Engineer: The target is a DUF3558 domain-containing protein from Aequorivita: MNKIILLLTIFILTISCGNSEKSKDGSSGSIFKSEIESPCEILSETEIKEVLGIPPEAETTMEEKDRLYSMCKYKWESVPYNSEVRVGDIRKSVDNPAEMYVTIVKDVTAEQFKKAVATYDDGVNQQGIGEMASWSGKKRQVSFFKDGTLVHVYLRTSADEAENKKNVLAMAKSMSEKF

The starting design is a 68-residue minibinder: PPPPPESLEELIEFLIDFVTEHFGKAAVFDVVREIDQIEDKYGNEDVPEELLLELLAEYQRLAKERSQ

Predicted starting complex, target first:
Amino acid sequence: MNKIILLLTIFILTISCGNSEKSKDGSSGSIFKSEIESPCEILSETEIKEVLGIPPEAETTMEEKDRLYSMCKYKWESVPYNSEVRVGDIRKSVDNPAEMYVTIVKDVTAEQFKKAVATYDDGVNQQGIGEMASWSGKKRQVSFFKDGTLVHVYLRTSADEAENKKNVLAMAKSMSEKF
Amino acid sequence: PPPPPESLEELIEFLIDFVTEHFGKAAVFDVVREIDQIEDKYGNEDVPEELLLELLAEYQRLAKERSQ
């Protein structure tokens, strides 16, 4: 009377998935402008100041913010603009730092870009900035599209809205050349 | 209709969700920037609710126009 332990479980589940999934090393390693991953990396501080005519010695406050989407926020405390705010029947004059916000949205279709800029009641198509671009004076913003990437640029540096328009168009054009 | 937001944070979330739903993720930058500018001006704890409601009303108007 012997207990023989028959542990004979040679159940080899051979699932032959013969797919020759090739992996090639086609790394050209050419790091073009399409490798920009942060809105803070599109233009250097020097390039931004040259577009805006800001003195090189002016202190830049730069902050990358991640609320839902990455955006880069720039401020120049030494480059103020005056604005009016209304508090009831009183108009108050306040100084504000010049400011820029920029973001990159990747994996955007041309149709998604058009839907986004359709929110601009005053949107004006712009030539020569990416593949498609829209300027909104009310938003002080240019939005452009190139090669599956959408970029929004907001810029307010002056109480004169004509200057804000000139600056945001020039900035968006300079940024679009990096994609 | 969803219940009214009970806090500033809930109102902000509702506003962002509304823009995302009606205009898509590619359009949400504008409202996020506008909220950040308000928060920067007043401090996060002192944001006037009326300014956020004005933003919401503007986007609600835009959504209505697009549905026609």
């Amino acid at each position: 009377m012997n207990k023989i332990i028959l542990l004979l479980t040679i159940f080899i589940l051979t699932i032959s998935c013969g797919n020759s999934e090739k992996s090639k090393d086609g790394s050209s390693g050419s790091i073009f402008k399409s490798e920009i991953e942060s809105p803070c990396e599109i233009l250097s501080e020097t390039e931004i100041k040259e577009v805006l005519g800001i003195p090189p010695e002016a202190e830049t406050t730069m902050e990358e913010k991640d609320r839902l989407y990455s955006m880069c926020k720039y401020k120049w405390e030494s480059v103020p603009y005056n604005s009016e705010v209304r508090v009831g029947d009183i108009r108050k004059s306040v100084d504000n730092p010049a400011e820029m916000y920029v973001t990159i949205v990747k994996d955007v279709t041309a149709e998604q870009f058009k839907k986004a800029v359709a929110t601009y009641d005053d949107g004006v198509n712009q030539q020569g900035i990416g593949e498609m671009a829209s300027w909104s004076g009310k938003k002080r913003q240019v939005s452009f599209f190139k090669d599956g990437t959408l970029v929004h640029v907001y810029l307010r540096t002056s109480a004169d809205e004509a200057e804000n328009k000139k600056n945001v168009l020039a900035m968006a054009k300079s940024m679009s050349e990096k994609f | 209709p969803p219940p009214p937001p009970e806090s500033l944070e809930e109102l902000i979330e509702f506003l962002i969700d509304f823009v995302t739903e009606h205009f898509g993720k590619a359009a949400v930058f504008d409202v996020v920037r506008e909220i950040d500018q308000i928060e920067d001006k007043y401090g996060n704890e002192d944001v006037p609710e009326e300014l956020l409601l004005e933003l919401l009303a503007e986007y609600q108007r835009l959504a209505k126009e697009r549905s026609q």

Where do they meet?

Analyst: The binder's second helix lies across a target sheet bearing M71, Y101, H152 and Y154, bordered by the R67–Y69 loop, lysines and a helix containing T119. All structures and binding outcomes here are computed, not measured. Each round's replacements are made in the binder and compared with the reference, the best design so far.

Engineer: Does the F23E, D30N variant outperform the starting design?

Analyst: No, predicted performance is on par, so the reference stays. E23 touches the target's T119, as F23 does. N30 loses the target's Y120 but keeps the hydrogen bond to Q141, which an amide can make without a charge.

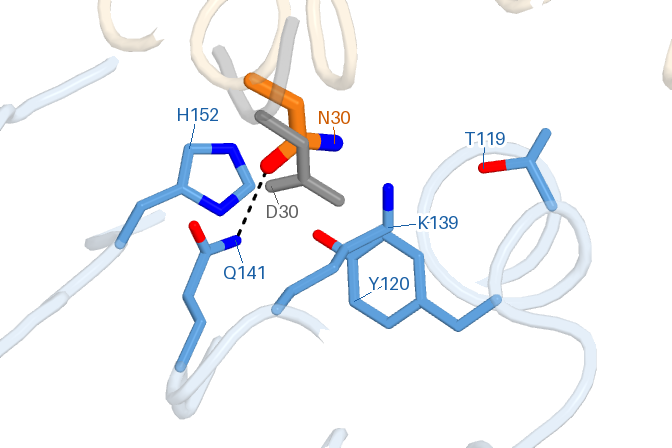
D30N near the target's Y120, K139 and Q141, with the old side chain gray, the new one orange and target residues blue. Dashes in these pictures mark polar contacts in a single prediction; a bond that most other predictions lack is treated as absent in the text.

Engineer: Do F23N, D30K and E34D improve or worsen binding?

Analyst: They greatly worsen predicted binding, and no reliable placement emerges. In the reference, E34 forms a salt bridge with the target's K139, and D30 lies against that lysine. Shortening one acid and making the other positive may spoil this patch, though F23N could contribute.

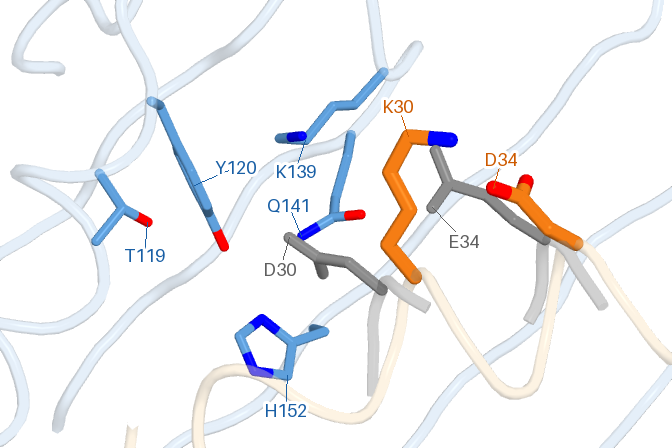
D30K and E34D with the target's Y120, K139 and Q141.

Engineer: Gain, loss or no change from F29D and E65W?

Analyst: A large predicted loss. D29 gives up the phenyl ring's contacts with the target's M71, Y101 and Q141, and a charge probably suits this partly nonpolar surface poorly. W65 removes an acid from beside the target's D121, but any benefit is outweighed.

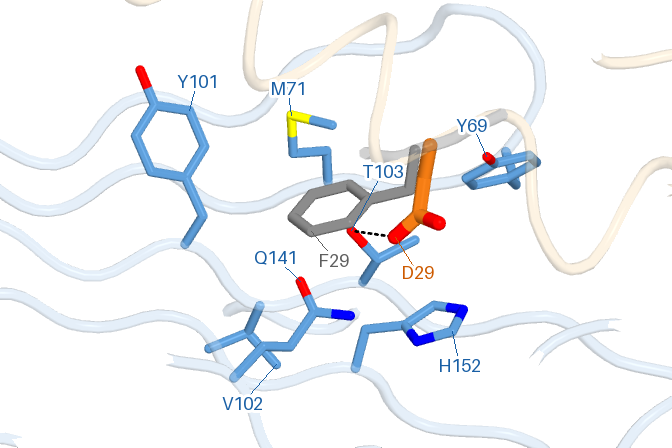
F29D among the target's Y69, M71, Y101, T103 and H152.

Engineer: Does the E39I, L62A variant enhance binding?

Analyst: No, it reduces modelled binding, and the binder shifts. Isoleucine cannot keep E39's salt bridge to the target's R67, while alanine loses L62's faint contact with the target's T119 and D121. Either could matter.

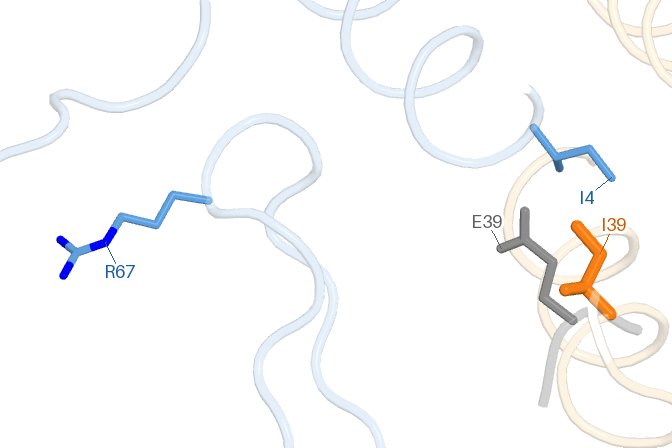
E39I with the target's R67.

Engineer: Determine whether binding rises after R33Y and E65Q.

Analyst: No, predicted binding falls steeply, and the binder's position becomes uncertain. R33 lies along the target's Y101 and Y154 and hydrogen-bonds to Q141. A stiff tyrosine may be unable to do both. E65Q looks milder but is not tested alone.

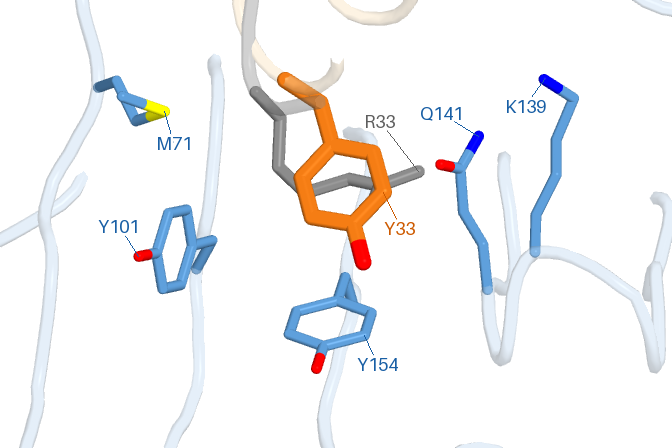
R33Y with the target's Y101, Q141 and Y154.

Engineer: Does the variant with I16M, K25G and R66W beat the reference?

Analyst: No, it is predicted to underperform. M16 retains the target's L68, but G25, lacking a side chain, only grazes the target's Y69 and V105. W66 trades a hydrogen bond to the target's A118 backbone for contact with K115 and T119. Glycine may also loosen the second helix.

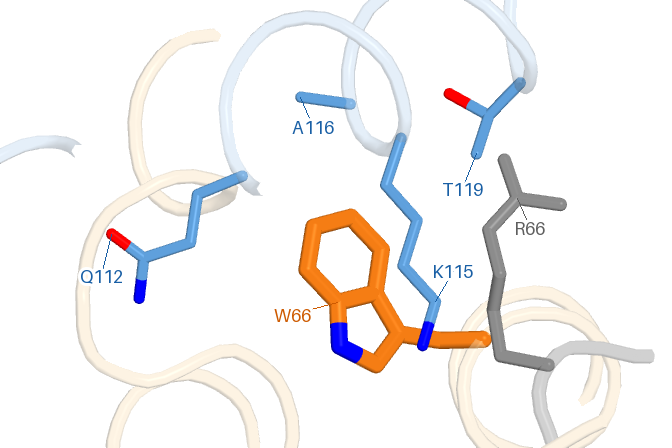
R66W near the target's K115 and T119, with the old binder overlaid on the new pose.

Engineer: Is binding better or worse with H22R and F29R?

Analyst: Much worse, by prediction. R22 merely brushes the target's K115. R29 lies against the target's Y69, T103 and V105, abandoning M71, Y101, Q141 and H152. With either charge at 29 accompanying a large loss, the ring seems important.

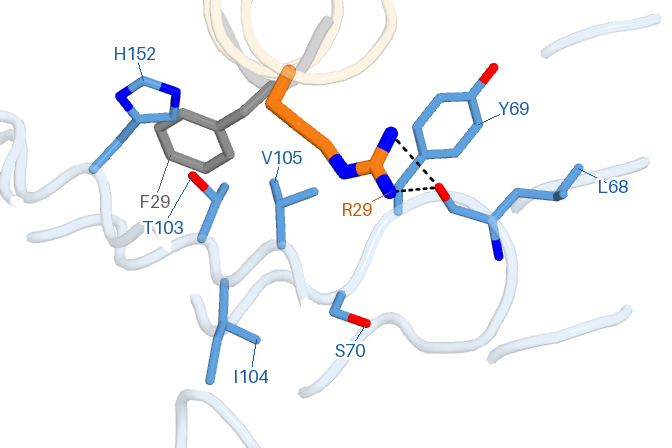
F29R near the target's Y69, T103, V105 and H152.

Engineer: Gain, loss or no change from V32Y and E54D?

Analyst: A predicted gain, and this becomes the reference. V32 touches the target's R67 and M71, whereas the larger tyrosine reaches L68, a plausible nonpolar partner for its ring. Position 54 makes no lasting contact either way. The binder's E58 also gains a salt bridge to the target's K138, so the credit is uncertain.

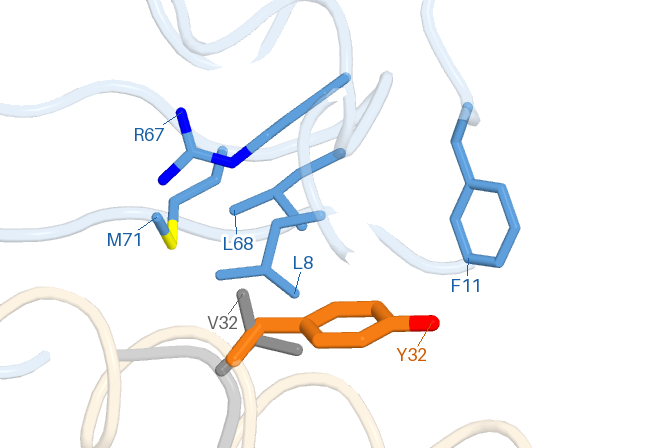
V32Y with the target's R67, L68 and M71.

Engineer: Do E34D, Q37T and R66M enhance binding?

Analyst: No, they sharply reduce predicted binding, and the binder moves. D34 loses the salt bridge to the target's K139, and T37 loses glutamine's hydrogen bonds to the target's E99 and Y154. Both may simply be too short. M66 removes a positive charge beside the target's K115 but hardly contacts it.

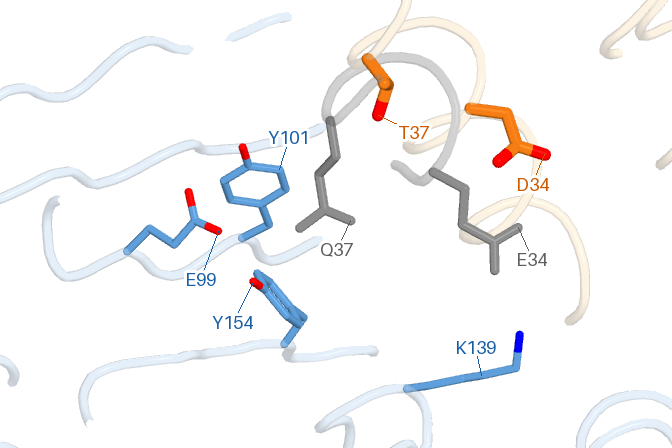
Q37T and E34D with the target's E99, Y101, K139 and Y154.

Engineer: Does binding rise after D36Y and Y59S?

Analyst: No, it falls far in the model, with a shifted pose. D36 forms salt bridges with the target's K65, R67 and K73. Tyrosine touches this positive cluster but cannot offset its charge. S59 also loses Y59's contact with the target's T119 and hydrogen bond to K139.

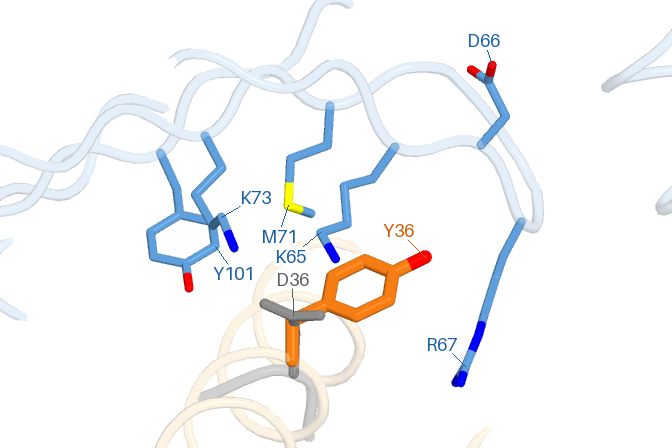
D36Y among the target's K65, R67, M71 and K73.

Engineer: Does the F23Y, A27D, I35E variant outperform the reference?

Analyst: No, it is predicted to fall far short. Y23 loses the target's A118 and T119, and D27 puts a charge against the target's nonpolar A116. E35 gains a salt bridge to the target's R67, but the binder shifts, and its D30 and R33 lose their hydrogen bonds to the target's Q141.

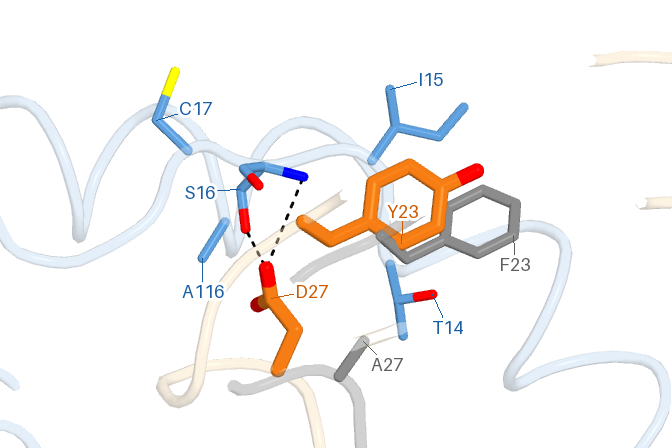
F23Y and A27D with the target's A116, the old binder overlaid on the new pose.

Engineer: Do Q37N and R66D improve or worsen binding?

Analyst: They worsen computed binding greatly, and the pose changes. N37 hydrogen-bonds to the target's Y101 instead of E99 and Y154, while D66 loses touch with the target. Asparagine is glutamine shortened by one carbon, which again suggests that reach matters at 37, although both rounds also alter 66.

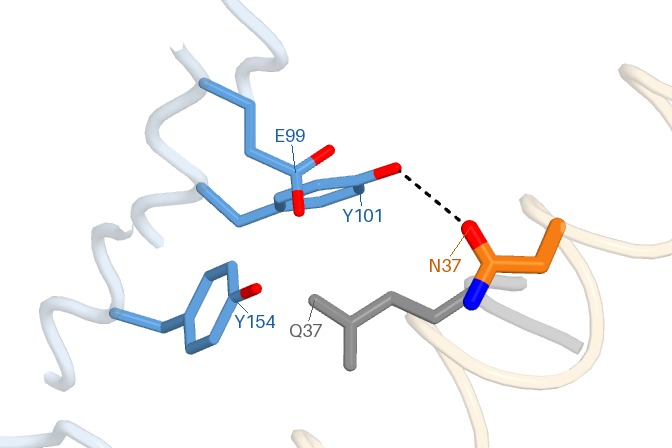
Q37N with the target's E99, Y101 and Y154.

Engineer: Gain, loss or no change from E9D, I35T and L53N?

Analyst: A predicted gain, giving a new reference. None of these positions has lasting contact with the target just before or after, so direct contacts do not explain it. The binder's V28 and F29 gain backbone hydrogen bonds to the target's Y69, perhaps reflecting a subtle reseating.

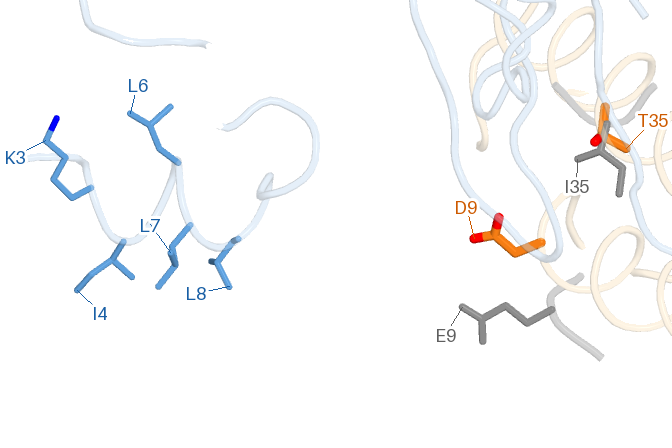
E9D and I35T with the target's K3, I4 and L6–L8.

Engineer: Does the Y32S, D36N variant enhance binding?

Analyst: No, it greatly reduces expected binding. In this reference, Y32 covers the target's R67, L68 and M71 and hydrogen-bonds to the L68 backbone; little serine only skims L68 and M71. N36 keeps aspartate's size but loses the salt bridges to the target's K65 and K73. Lost bulk and lost charge are both plausible causes.

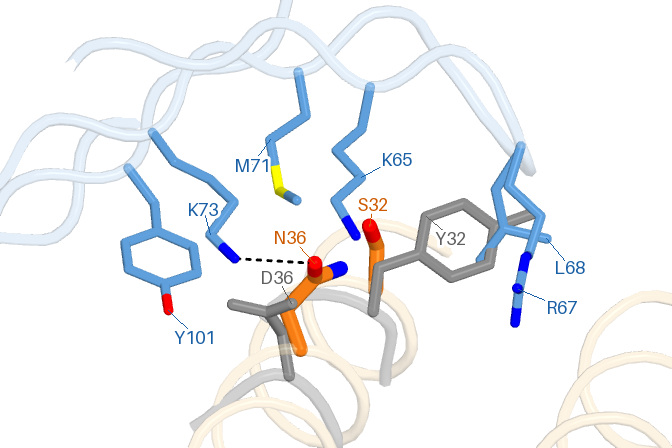
D36N and Y32S with the target's K65, L68, M71 and K73.

Engineer: Determine whether binding rises after H22Q, P48F and L62H.

Analyst: No, predicted binding drops heavily. The more polar H62 weakens leucine's contact with the target's T119, and Q22 loses a faint touch on the target's K115. Loop position 48 stays off the interface. These small contact changes hardly explain the drop; losing the proline might disturb the binder's fold.

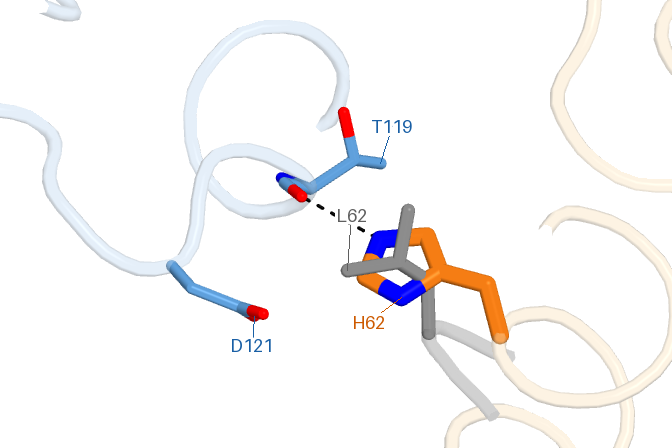
L62H with the target's T119 and D121.

Engineer: Does the K25P, V28T variant beat the reference?

Analyst: Yes, it is predicted to, and it becomes the reference. Both positions give up backbone hydrogen bonds to the target's Y69. P25 instead rests against that tyrosine, while T28 lightly touches it and L68. The binder's A26 gains the target's V105. Proline often suits the start of a helix and may steady this one, though its share is not isolated.

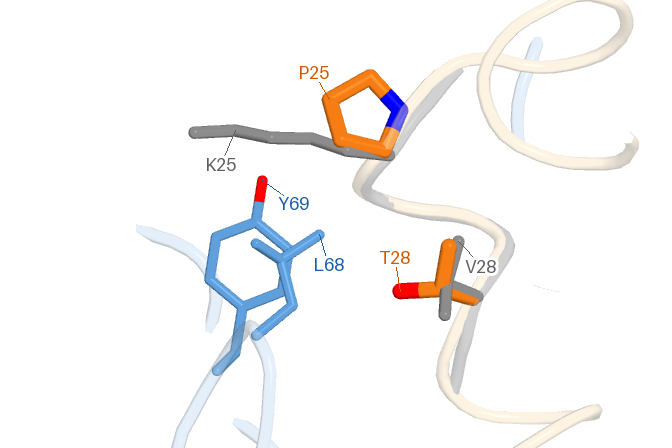
K25P and V28T with the target's L68 and Y69.

Engineer: Which design is best overall?

Analyst: That one, carrying E9D, K25P, V28T, V32Y, I35T, L53N and E54D. It is predicted to bind far better than the start, with a confidently modelled interface: PPPPPESLDELIEFLIDFVTEHFGPAATFDVYRETDQIEDKYGNEDVPEELLNDLLAEYQRLAKERSQ

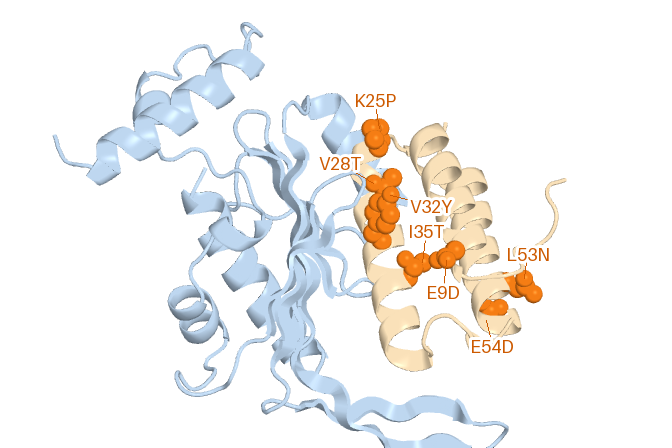
The final complex, target pale blue and binder pale orange, with side chains that differ from the start as orange spheres.

Engineer: What does this target want from a binder?

Analyst: Every round combines replacements, so individual preferences are inferences. The predictions favor a second helix with phenylalanine at 29 against the target's M71, Y101 and H152, and tyrosine at 32 against its R67–L68 loop. Proline at 25 and alanines at 26 and 27 provide compact contacts alongside.

Around these, they favor arginine at 33 for the target's tyrosines and Q141, aspartate at 36 for its K65 and K73, and glutamine at 37 to reach its E99 and Y154. Position 30 accepts aspartate or asparagine facing the target's Q141. At the edge, the binder's F23 and L62 meet the target's T119, though 23 tolerates glutamate, and the binder's R61 and R66 pair with the target's D121.

The predictions argue against charge at 27 or 29, lysine at 30, tyrosine at 33, serine at 32, a neutral residue at 36, and shorter side chains at 34 or 37.